# Side-chain requirements of a nanobody interface with a Marinilabiliales ryanodine receptor

The starting design was a 126-residue nanobody modelled against the ryanodine receptor Ryr from Marinilabiliales, with all three complementarity-determining regions (CDRs) touching the target. The target sequence may represent a single domain of that protein. Every structure and binding outcome described here came from computational prediction, not measurement.

Target sequence: MNEKLDTKLIELIAEKIHEKWMQKRIEEGWTFGPERNDTKKQNPCLIPYRDLPDSEKEYDRASARETLDALHELGFQVIKRSDKHSKL

Starting nanobody: QVQLVESGGGLVQAGDSLRLSCAASGRTFSVFDMGWFRQALGKEREFVAVIDRNGGSTYYTDSVKGRFTISRDNAKNTVYLQMNSLKPEDTAVYYCARFRSGFSGSGYSESDADYWGQGTQVTVSS

Predicted structure:
């Protein structure tokens, strides 16, 4: 695996995973609260990914890693197209 | 794909002990909190125990405190539930679960889990 691509890609995917989780919670009626309260449907992680504590980001990063591992197991390889980006 | 496979269930007498194991696939096991739920016949599935990713924090439902111990071995990708002083009321299918986020001091619900095992039956006769 290309460690530089993996690190940046993991962050991008982790942010998307968090955004999808937030969308689902909001659709179910959850809002931000400083402490988790299931009765009031309040959760302190209903904030942007960049504002999450690093310890909370690690859950999303691990899930992102699992996604990349699954792609590899299925015979795919992820390659950044950055060399083509500069030709825009 | 992450798979969770429980084992160690069986038929035992009241007062006996059992140890359940849950083997997880994949290389991300050590990042996630792990736990156990159970479902008795005719009841909703209920939370039993959780252990954080480092093994430093645990939380138990009240009915099992002091009798059950959750532990994990990250080198073996395995979480355990040691069940002592079993009662007929502990009879249930026991499910291993992996949680997608850390707990915040109030325990875990089913909505916090992203992967489940198929369950192992524990039957405690009187």
């Amino acid at each position: 695996m290309n460690e530089k691509l993996d690190t940046k890609l993991i962050e991008l995917i982790a942010e998307k995973i968090h955004e999808k989780w937030m969308q689902k919670r909001i659709e179910e009626g959850w809002t931000f609260g400083p402490e988790r309260n299931d009765t009031k449907k309040q959760n302190p992680c209903l904030i942007p990914y960049r504002d999450l504590p690093d310890s909370e980001k690690e859950y999303d990063r691990a899930s992102a890693r699992e996604t990349l591992d699954a792609l590899h197991e299925l015979g795919f390889q992820v390659i950044k197209r950055s060399d083509k980006h500069s030709k825009l | 794909q992450v798979q969770l496979v429980e084992s160690g269930g069986g038929l035992v007498q009241a007062g006996d002990s059992l140890r359940l194991s849950c083997a997880a696939s994949g290389r991300t096991f050590s990042v996630f909190d792990m736990g156990w739920f159970r479902q008795a016949l005719g009841k909703e599935r209920e939370f039993v125990a959780v252990i954080d990713r480092n093994g430093g924090s645990t939380y138990y439902t009240d009915s099992v405190k002091g009798r059950f111990t959750i532990s994990r071995d990250n080198a073996k990708n395995t979480v355990y539930l040691q069940m002592n002083s079993l009662k007929p009321e502990d009879t249930a299918v026991y499910y291993c679960a992996r949680f997608r986020s850390g707990f915040s001091g109030s325990g875990y619900s089913e909505s916090d889990a992203d992967y489940w095992g198929q369950g192992t039956q524990v039957t405690v006769s009187s």

Residues are numbered sequentially along each chain, not by an antibody scheme. CDR1 lay along a target helix, with binder Thr28, Val31, Phe32 and Asp33 covering target Glu58, Tyr59, Ala62 and Glu66, and binder Arg27 pairing with target Asp69. From CDR2, Arg53 reached target Ser55 and Tyr59. In CDR3, Arg98 formed a salt bridge with target Glu66, Arg100 rested against target Trp21, and Asp112 paired with target Arg25 and Arg36.

Each step modified the best design so far, termed the incumbent, and was judged against it.

## CDR3 between target Trp21 and Arg36

The first step, S104G, left predicted binding essentially unchanged. Serine at this CDR3 position only grazed target Arg36, as did glycine, although neighbouring binder Phe103 gained a contact with target Cys45. The serine side chain apparently contributed little, and the starting design remained the incumbent.

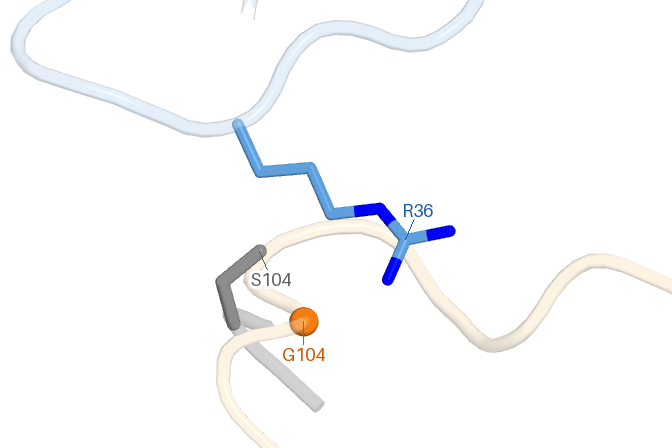
S104G beside target Arg36, with the old side chain in gray, the new one in orange and target residues in blue. These views use one predicted model apiece and draw its polar contacts as dashes; a bond that most other predictions lack is treated as absent in the text.

Step 2 combined R100F, G102K and F103A, giving a far better predicted binder that became the incumbent. Where Arg100 had rested on target Trp21 alone, Phe100 lay against target Ile17, Trp21, Tyr59 and Asp60, a largely nonpolar and aromatic surface suited to a phenyl ring. Gly102 had only brushed target Glu56 and Tyr59. Lys102 instead ran alongside target Trp21, Cys45 and Tyr59, hydrogen-bonded to His18, formed a salt bridge with Asp60 and made backbone hydrogen bonds with Arg36 and Asn43.

Ala103, replacing a phenylalanine without stable contacts, made backbone hydrogen bonds with target Arg36 and Glu56 and nestled against Arg36 and Pro44. Binder Asp33 meanwhile let go of target Tyr59. Because the substitutions arrived together, none could be credited individually.

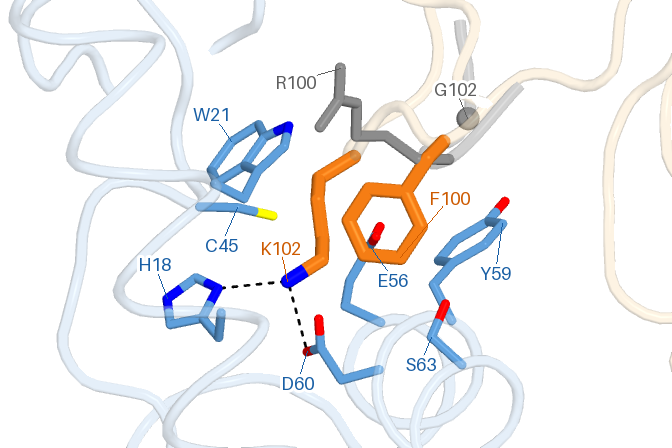
G102K and R100F among target His18, Trp21, Cys45, Glu56, Tyr59, Asp60 and Ser63, with the old binder superimposed on the new pose.

With D112E, the design in step 3 outperformed the incumbent in silico and replaced it. The CDR3 glutamate kept the aspartate's salt bridges to target Arg25 and Arg36, despite coming near the like charge of target Asp38, and binder Val31 regained a contact with target Glu58 lost in step 2. The extra methylene may have let the carboxylate meet the arginines with less strain.

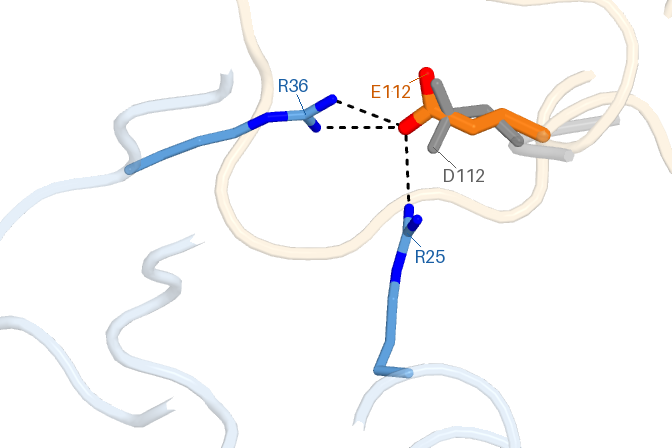
D112E with target Arg25 and Arg36.

Step 4, K102G, was predicted to be severely damaging and was discarded. No reliable binding arrangement emerged once the lysine's bonds to target His18 and Asp60 and its packing against Trp21 and Cys45 were removed. This reversal isolated one part of step 2, and suggested that the incumbent relied on a long aliphatic chain ending in a positive charge at this position.

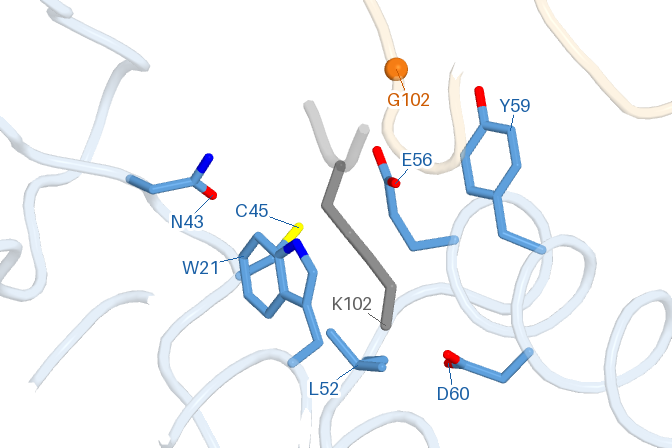
K102G superimposed on the earlier design's pose, near target Trp21, Asn43, Cys45, Leu52, Glu56, Tyr59 and Asp60.

## The helical face from target Ser55 to Asp69

R98G, in step 5, made the nanobody much less likely to bind, by the model, and was not kept. Arg98, at the base of CDR3, had paired with target Glu66, and without it the complex could not be modelled with confidence. Loss of the salt bridge was a plausible cause, although glycine may also have loosened the loop.

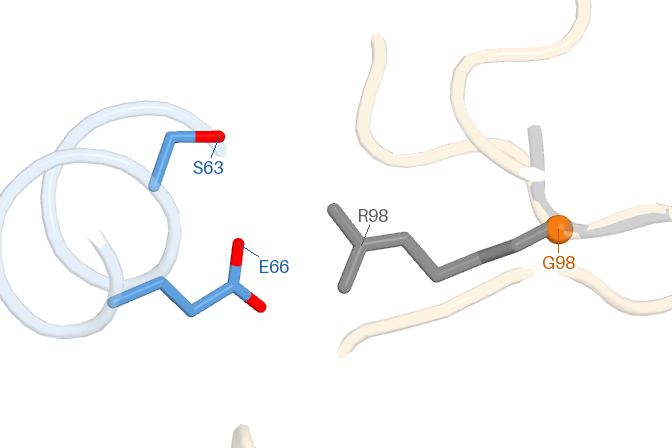
R98G superimposed on the earlier design's pose, beside target Ser63 and Glu66.

In step 6, R53V yielded a far poorer predicted binder, leaving the incumbent in place. The CDR2 arginine had hydrogen-bonded to the backbone of target Ser55 and lain against Tyr59, whereas valine made no lasting contact. A short nonpolar side chain presumably lacked both the reach and the hydrogen-bond donors for this site.

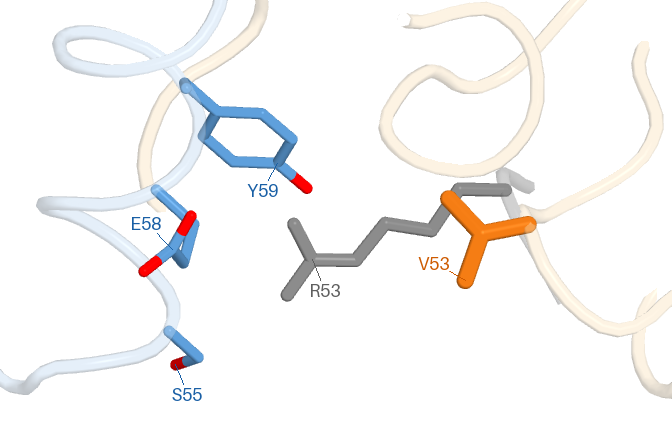
R53V near target Ser55, Glu58 and Tyr59.

The F100I variant of step 7 was expected to be a much weaker binder and was rejected. Isoleucine retained none of the ring's contacts with target Ile17, Trp21, Tyr59 and Asp60. Binder Tyr108 also left target Arg36, while binder Asp33 recovered its hydrogen bond to target Tyr59. Hydrophobicity alone thus seemed insufficient, and the site probably favored the reach and flat face of phenylalanine.

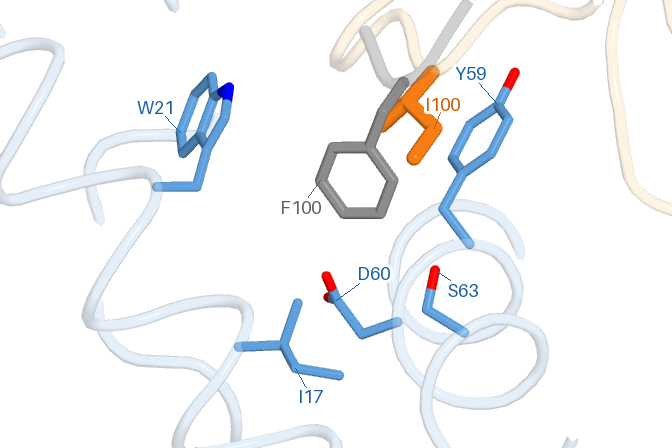
F100I among target Ile17, Trp21, Tyr59, Asp60 and Ser63.

Step 8 introduced R27L in CDR1, which underperformed in silico and was set aside. Arg27 had formed a salt bridge with target Asp69 while lying against the similarly charged Arg65; leucine merely skimmed target Glu66. Binder Thr28 gained a backbone hydrogen bond with that glutamate, but binder Val31 slipped off target Tyr59 and Ala62. Relieving the repulsion apparently did not repay the lost ion pair and packing.

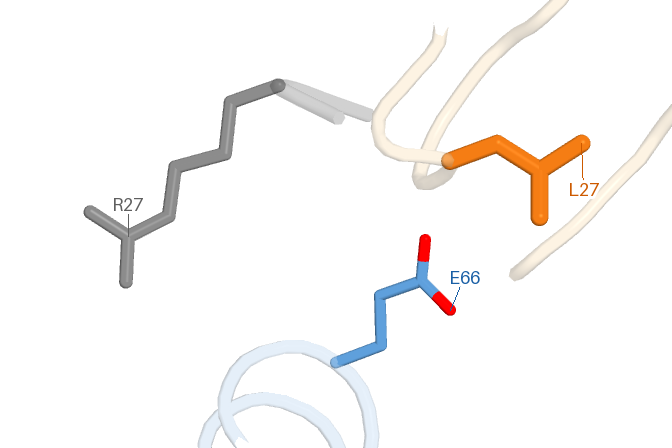
R27L near target Glu66, with the old binder superimposed on the new pose.

## CDR3 and the neighbouring CDR1 contacts

A103D, in step 9, gave a poorer predicted binder and was not adopted. Aspartate preserved the packing against target Arg36 and Pro44 and the backbone hydrogen bond with Glu56, but lost the one with Arg36. Binder Tyr108 also lost touch with that arginine. The new carboxylate lay close to target Glu56, so charge repulsion may have compounded the cost of a larger side chain.

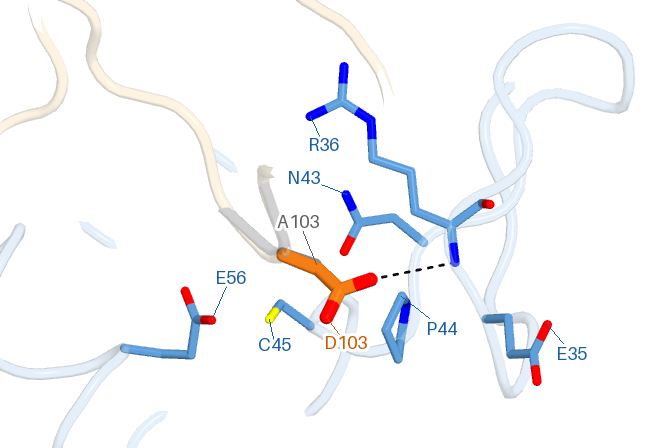
A103D amid target Glu35, Arg36, Asn43, Pro44, Cys45 and Glu56.

Together, F32H, Y108W and S111A were predicted in step 10 to be highly damaging, and the incumbent stood. In CDR1, Phe32 had covered target Tyr59 and Ala62; in CDR3, Tyr108 had leaned on target Arg36 and Ser111 had just reached target Lys24. The variant had no dependable pose. A more polar ring at position 32 or a bulkier one at 108 might have been responsible, but the effects could not be separated.

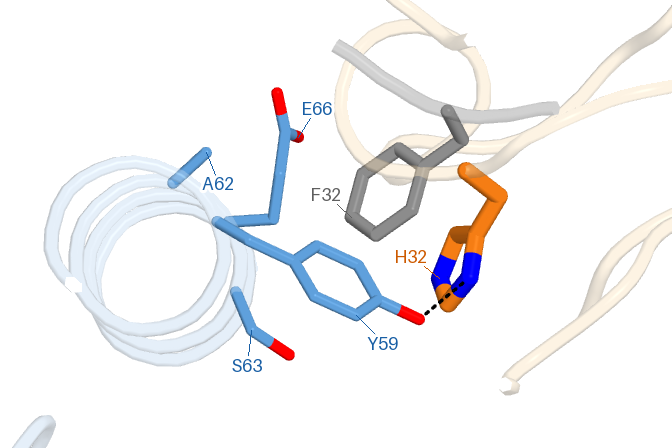
F32H beside target Tyr59, Ala62, Ser63 and Glu66.

The substitution in step 11 was F99I, which was predicted to be advantageous and produced a new incumbent. Neither residue at this CDR3 position made a persistent target contact. Elsewhere, however, binder Lys102 gained packing against target Glu56, and binder Ser111 gained a hydrogen bond to target Glu28. The benefit was therefore probably indirect, perhaps arising from a change in how the loop was supported.

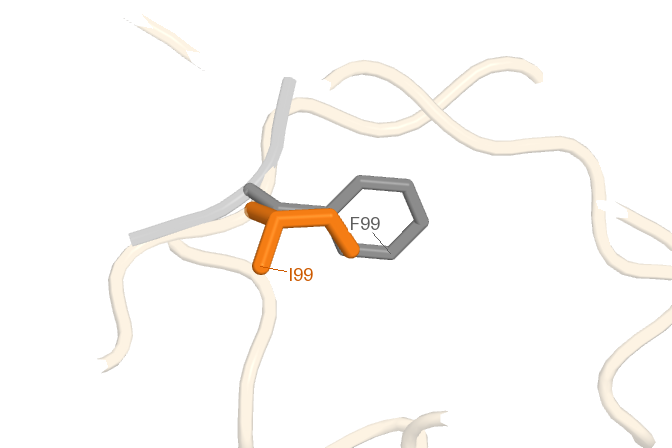
F99I, with no target residue close enough to be drawn.

Step 12 applied R27L to this new background, where it was expected to give a weaker binder and was not retained. The salt bridge with target Asp69 gave way to a glancing contact. Binder Val2, in the framework, lost target Glu66, and binder Val31 again lost target Tyr59. Agreement across both backgrounds suggested that the arginine helped to seat this edge of the interface.

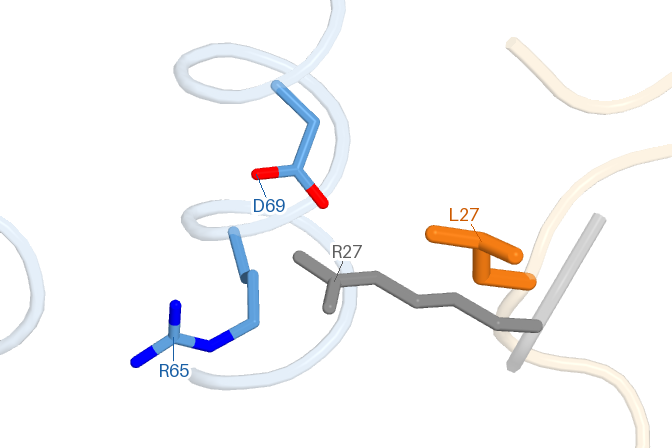
R27L near target Arg65 and Asp69.

Step 13 brought together R27Y, G105Y and Y115H, and the result was far less likely to bind, by the model. No trustworthy pose was found, and the incumbent was kept. Tyrosine could not reproduce the ion pair between Arg27 and target Asp69, while in CDR3, Gly105 and Tyr115 had only lightly touched target Arg36 and Glu66, respectively. Added bulk at position 105 was another possible cause, but no single substitution could be blamed.

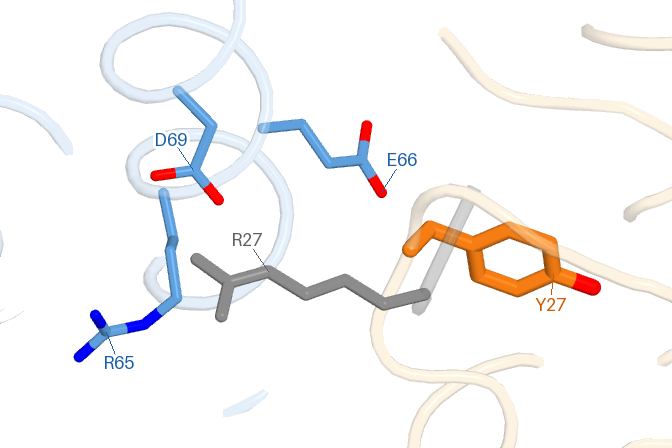
R27Y near target Arg65, Glu66 and Asp69.

## The CDR3 turn and the flanking polar contacts

The S104D variant of step 14 underperformed in silico and was dropped. Like serine, aspartate made only marginal contact with target Arg36, and no salt bridge formed. The contacts did not explain the decline.

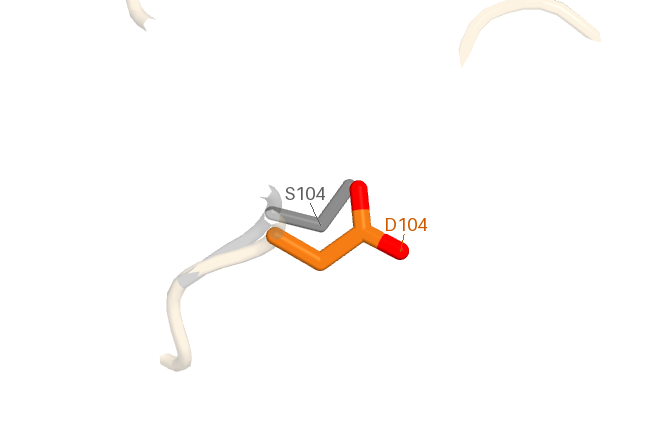
S104D, with no target residue near enough to be drawn.

In step 15, G105T was predicted to weaken binding greatly, so glycine stayed. Threonine pressed against target Arg36, which glycine had scarcely touched, and binder Lys102 gained a backbone hydrogen bond with that residue. Yet the contacts acquired in step 11, with target Glu56 and Glu28, disappeared. The turn may have needed glycine's small size or conformational freedom more than additional contact.

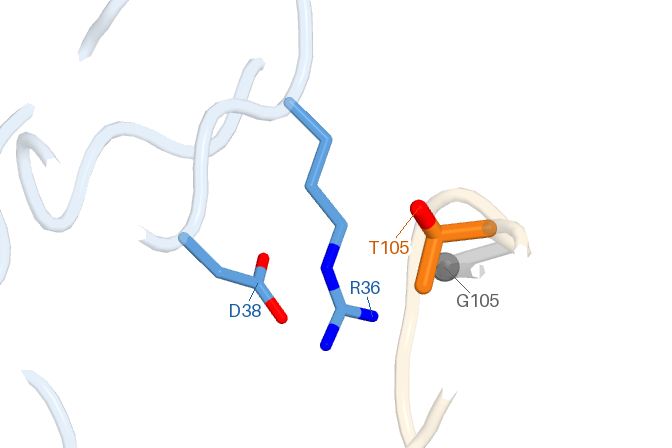
G105T beside target Arg36 and Asp38.

A103T followed in step 16 and gave a poorer predicted binder, which was not carried forward. Threonine kept alanine's backbone hydrogen bonds with target Arg36 and Glu56 and its packing against Arg36 and Pro44. The contacts therefore offered no explanation, although a branched side chain may have fitted this space less comfortably.

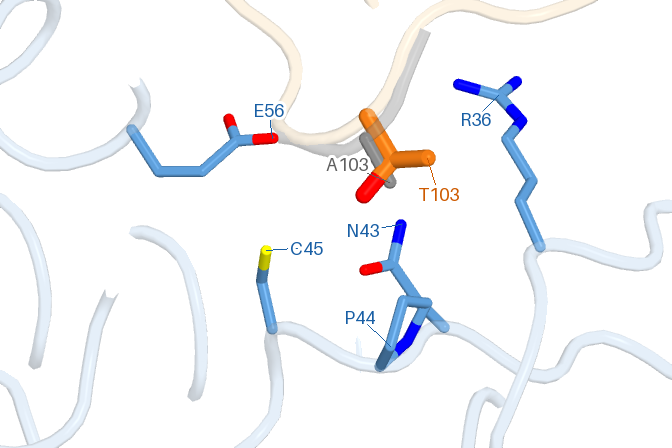
A103T among target Arg36, Asn43, Pro44, Cys45 and Glu56.

Step 17 placed A103P at the same site, and the variant, expected to be a far weaker binder, was rejected. Proline touched target Arg36, Pro44 and Cys45 but lost alanine's backbone hydrogen bonds. Binder Lys102 and Ser104 picked up bonds to target Arg36 and Glu56, respectively, yet binder Phe100 came away from target Ile17 and Trp21. Lacking an amide hydrogen and constraining the backbone, proline probably reshaped the loop at the expense of its aromatic packing.

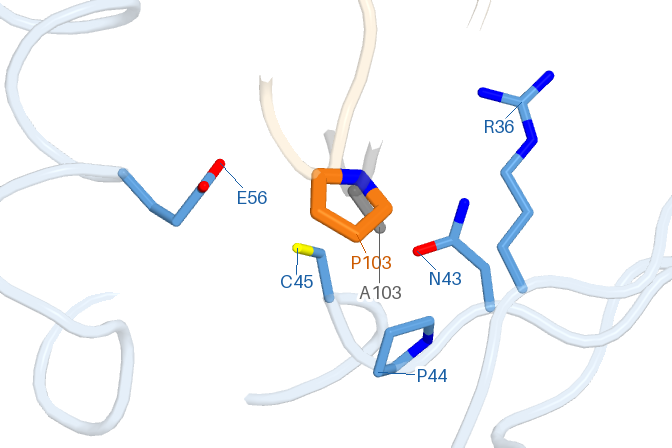
A103P among target Arg36, Asn43, Pro44, Cys45 and Glu56.

The combination of T28K, R53M and E112D in step 18 underperformed severely in silico and was discarded, having no credible pose. Lysine displaced a threonine that had packed against target Ala62 and hydrogen-bonded to Glu66. Methionine could not supply Arg53's hydrogen bonds to target Ser55 and Tyr59, and aspartate shortened the side chain facing target Arg25 and Arg36. Steps 3 and 6 made the latter two substitutions plausible contributors, without establishing their shares.

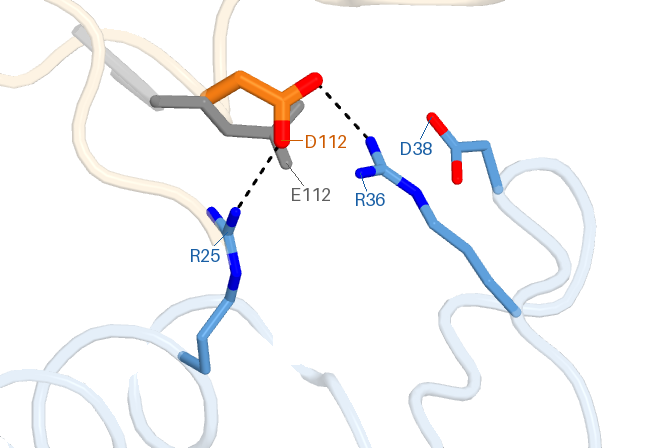
E112D near target Arg25, Arg36 and Asp38.

Step 19 joined V31I, S104F and E112D in a design less likely to bind, by the model, than the incumbent, which was retained. Ile31 kept valine's contacts with target Glu58 and Ala62 but not Tyr59, and Phe104, like serine, only brushed target Arg36. Asp112 preserved the salt bridges but lost the packing against target Arg25. Binder Ser111 switched from target Glu28 to Arg25, and binder Val2 left target Glu66. New contacts from binder Asp33 and Lys102 apparently did not compensate. The result agreed with step 3, although the cause could not be isolated.

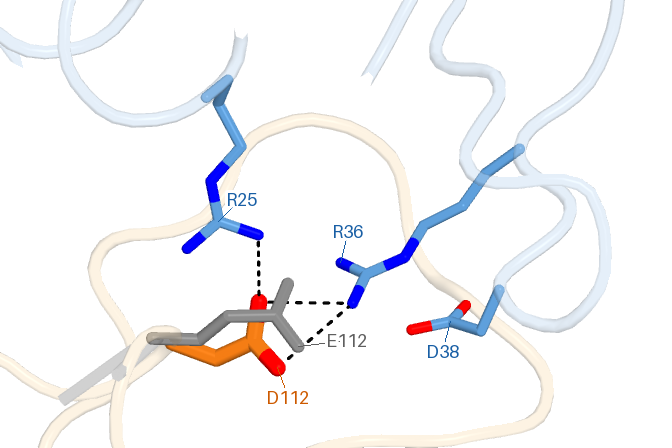
E112D alongside target Arg25, Arg36 and Asp38.

## The resulting interface and the target's preferences

The best design was the incumbent from step 11, carrying F99I, R100F, G102K, F103A and D112E, all in CDR3. It was a far better predicted binder than the starting nanobody, and its interface was modelled with confidence.

Final nanobody: QVQLVESGGGLVQAGDSLRLSCAASGRTFSVFDMGWFRQALGKEREFVAVIDRNGGSTYYTDSVKGRFTISRDNAKNTVYLQMNSLKPEDTAVYYCARIFSKASGSGYSESEADYWGQGTQVTVSS

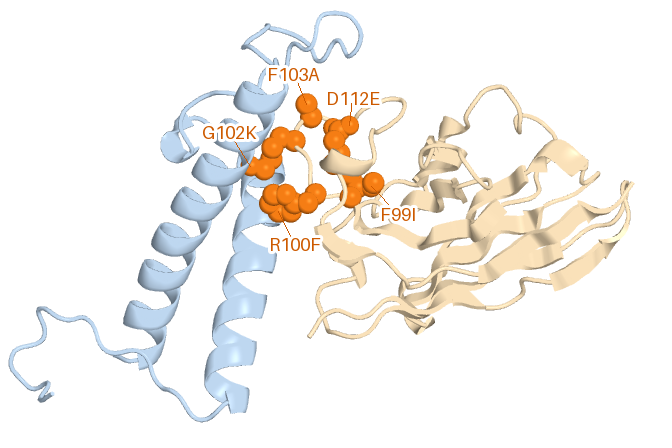
The whole final complex, with the target in pale blue, the binder in pale orange and side chains that differ from the start as orange spheres.

At the centre of the interface, the predictions favored an aromatic ring at binder position 100, against target Ile17, Trp21 and Tyr59, and a lysine at 102 reaching target His18 and Asp60. The adjoining turn did best with small residues: alanine at 103, whose backbone bonded to target Arg36 and Glu56, and glycine at 105. Isoleucine was preferred to phenylalanine at 99, apparently indirectly.

Around this centre, the predictions favored long polar side chains: binder Arg98 for target Glu66, Arg27 for Asp69, Arg53 for Ser55 and Tyr59, and Glu112 for Arg25 and Arg36. Binder Thr28, Val31 and Phe32 covered the helix around target Ala62, although none was varied alone. The changes to avoid, by the model, were replacing those arginines with uncharged residues, truncating Lys102, trading the ring at 100 for a branched aliphatic side chain, placing aspartate at 103 or 104, and enlarging or stiffening the turn at 103 or 105.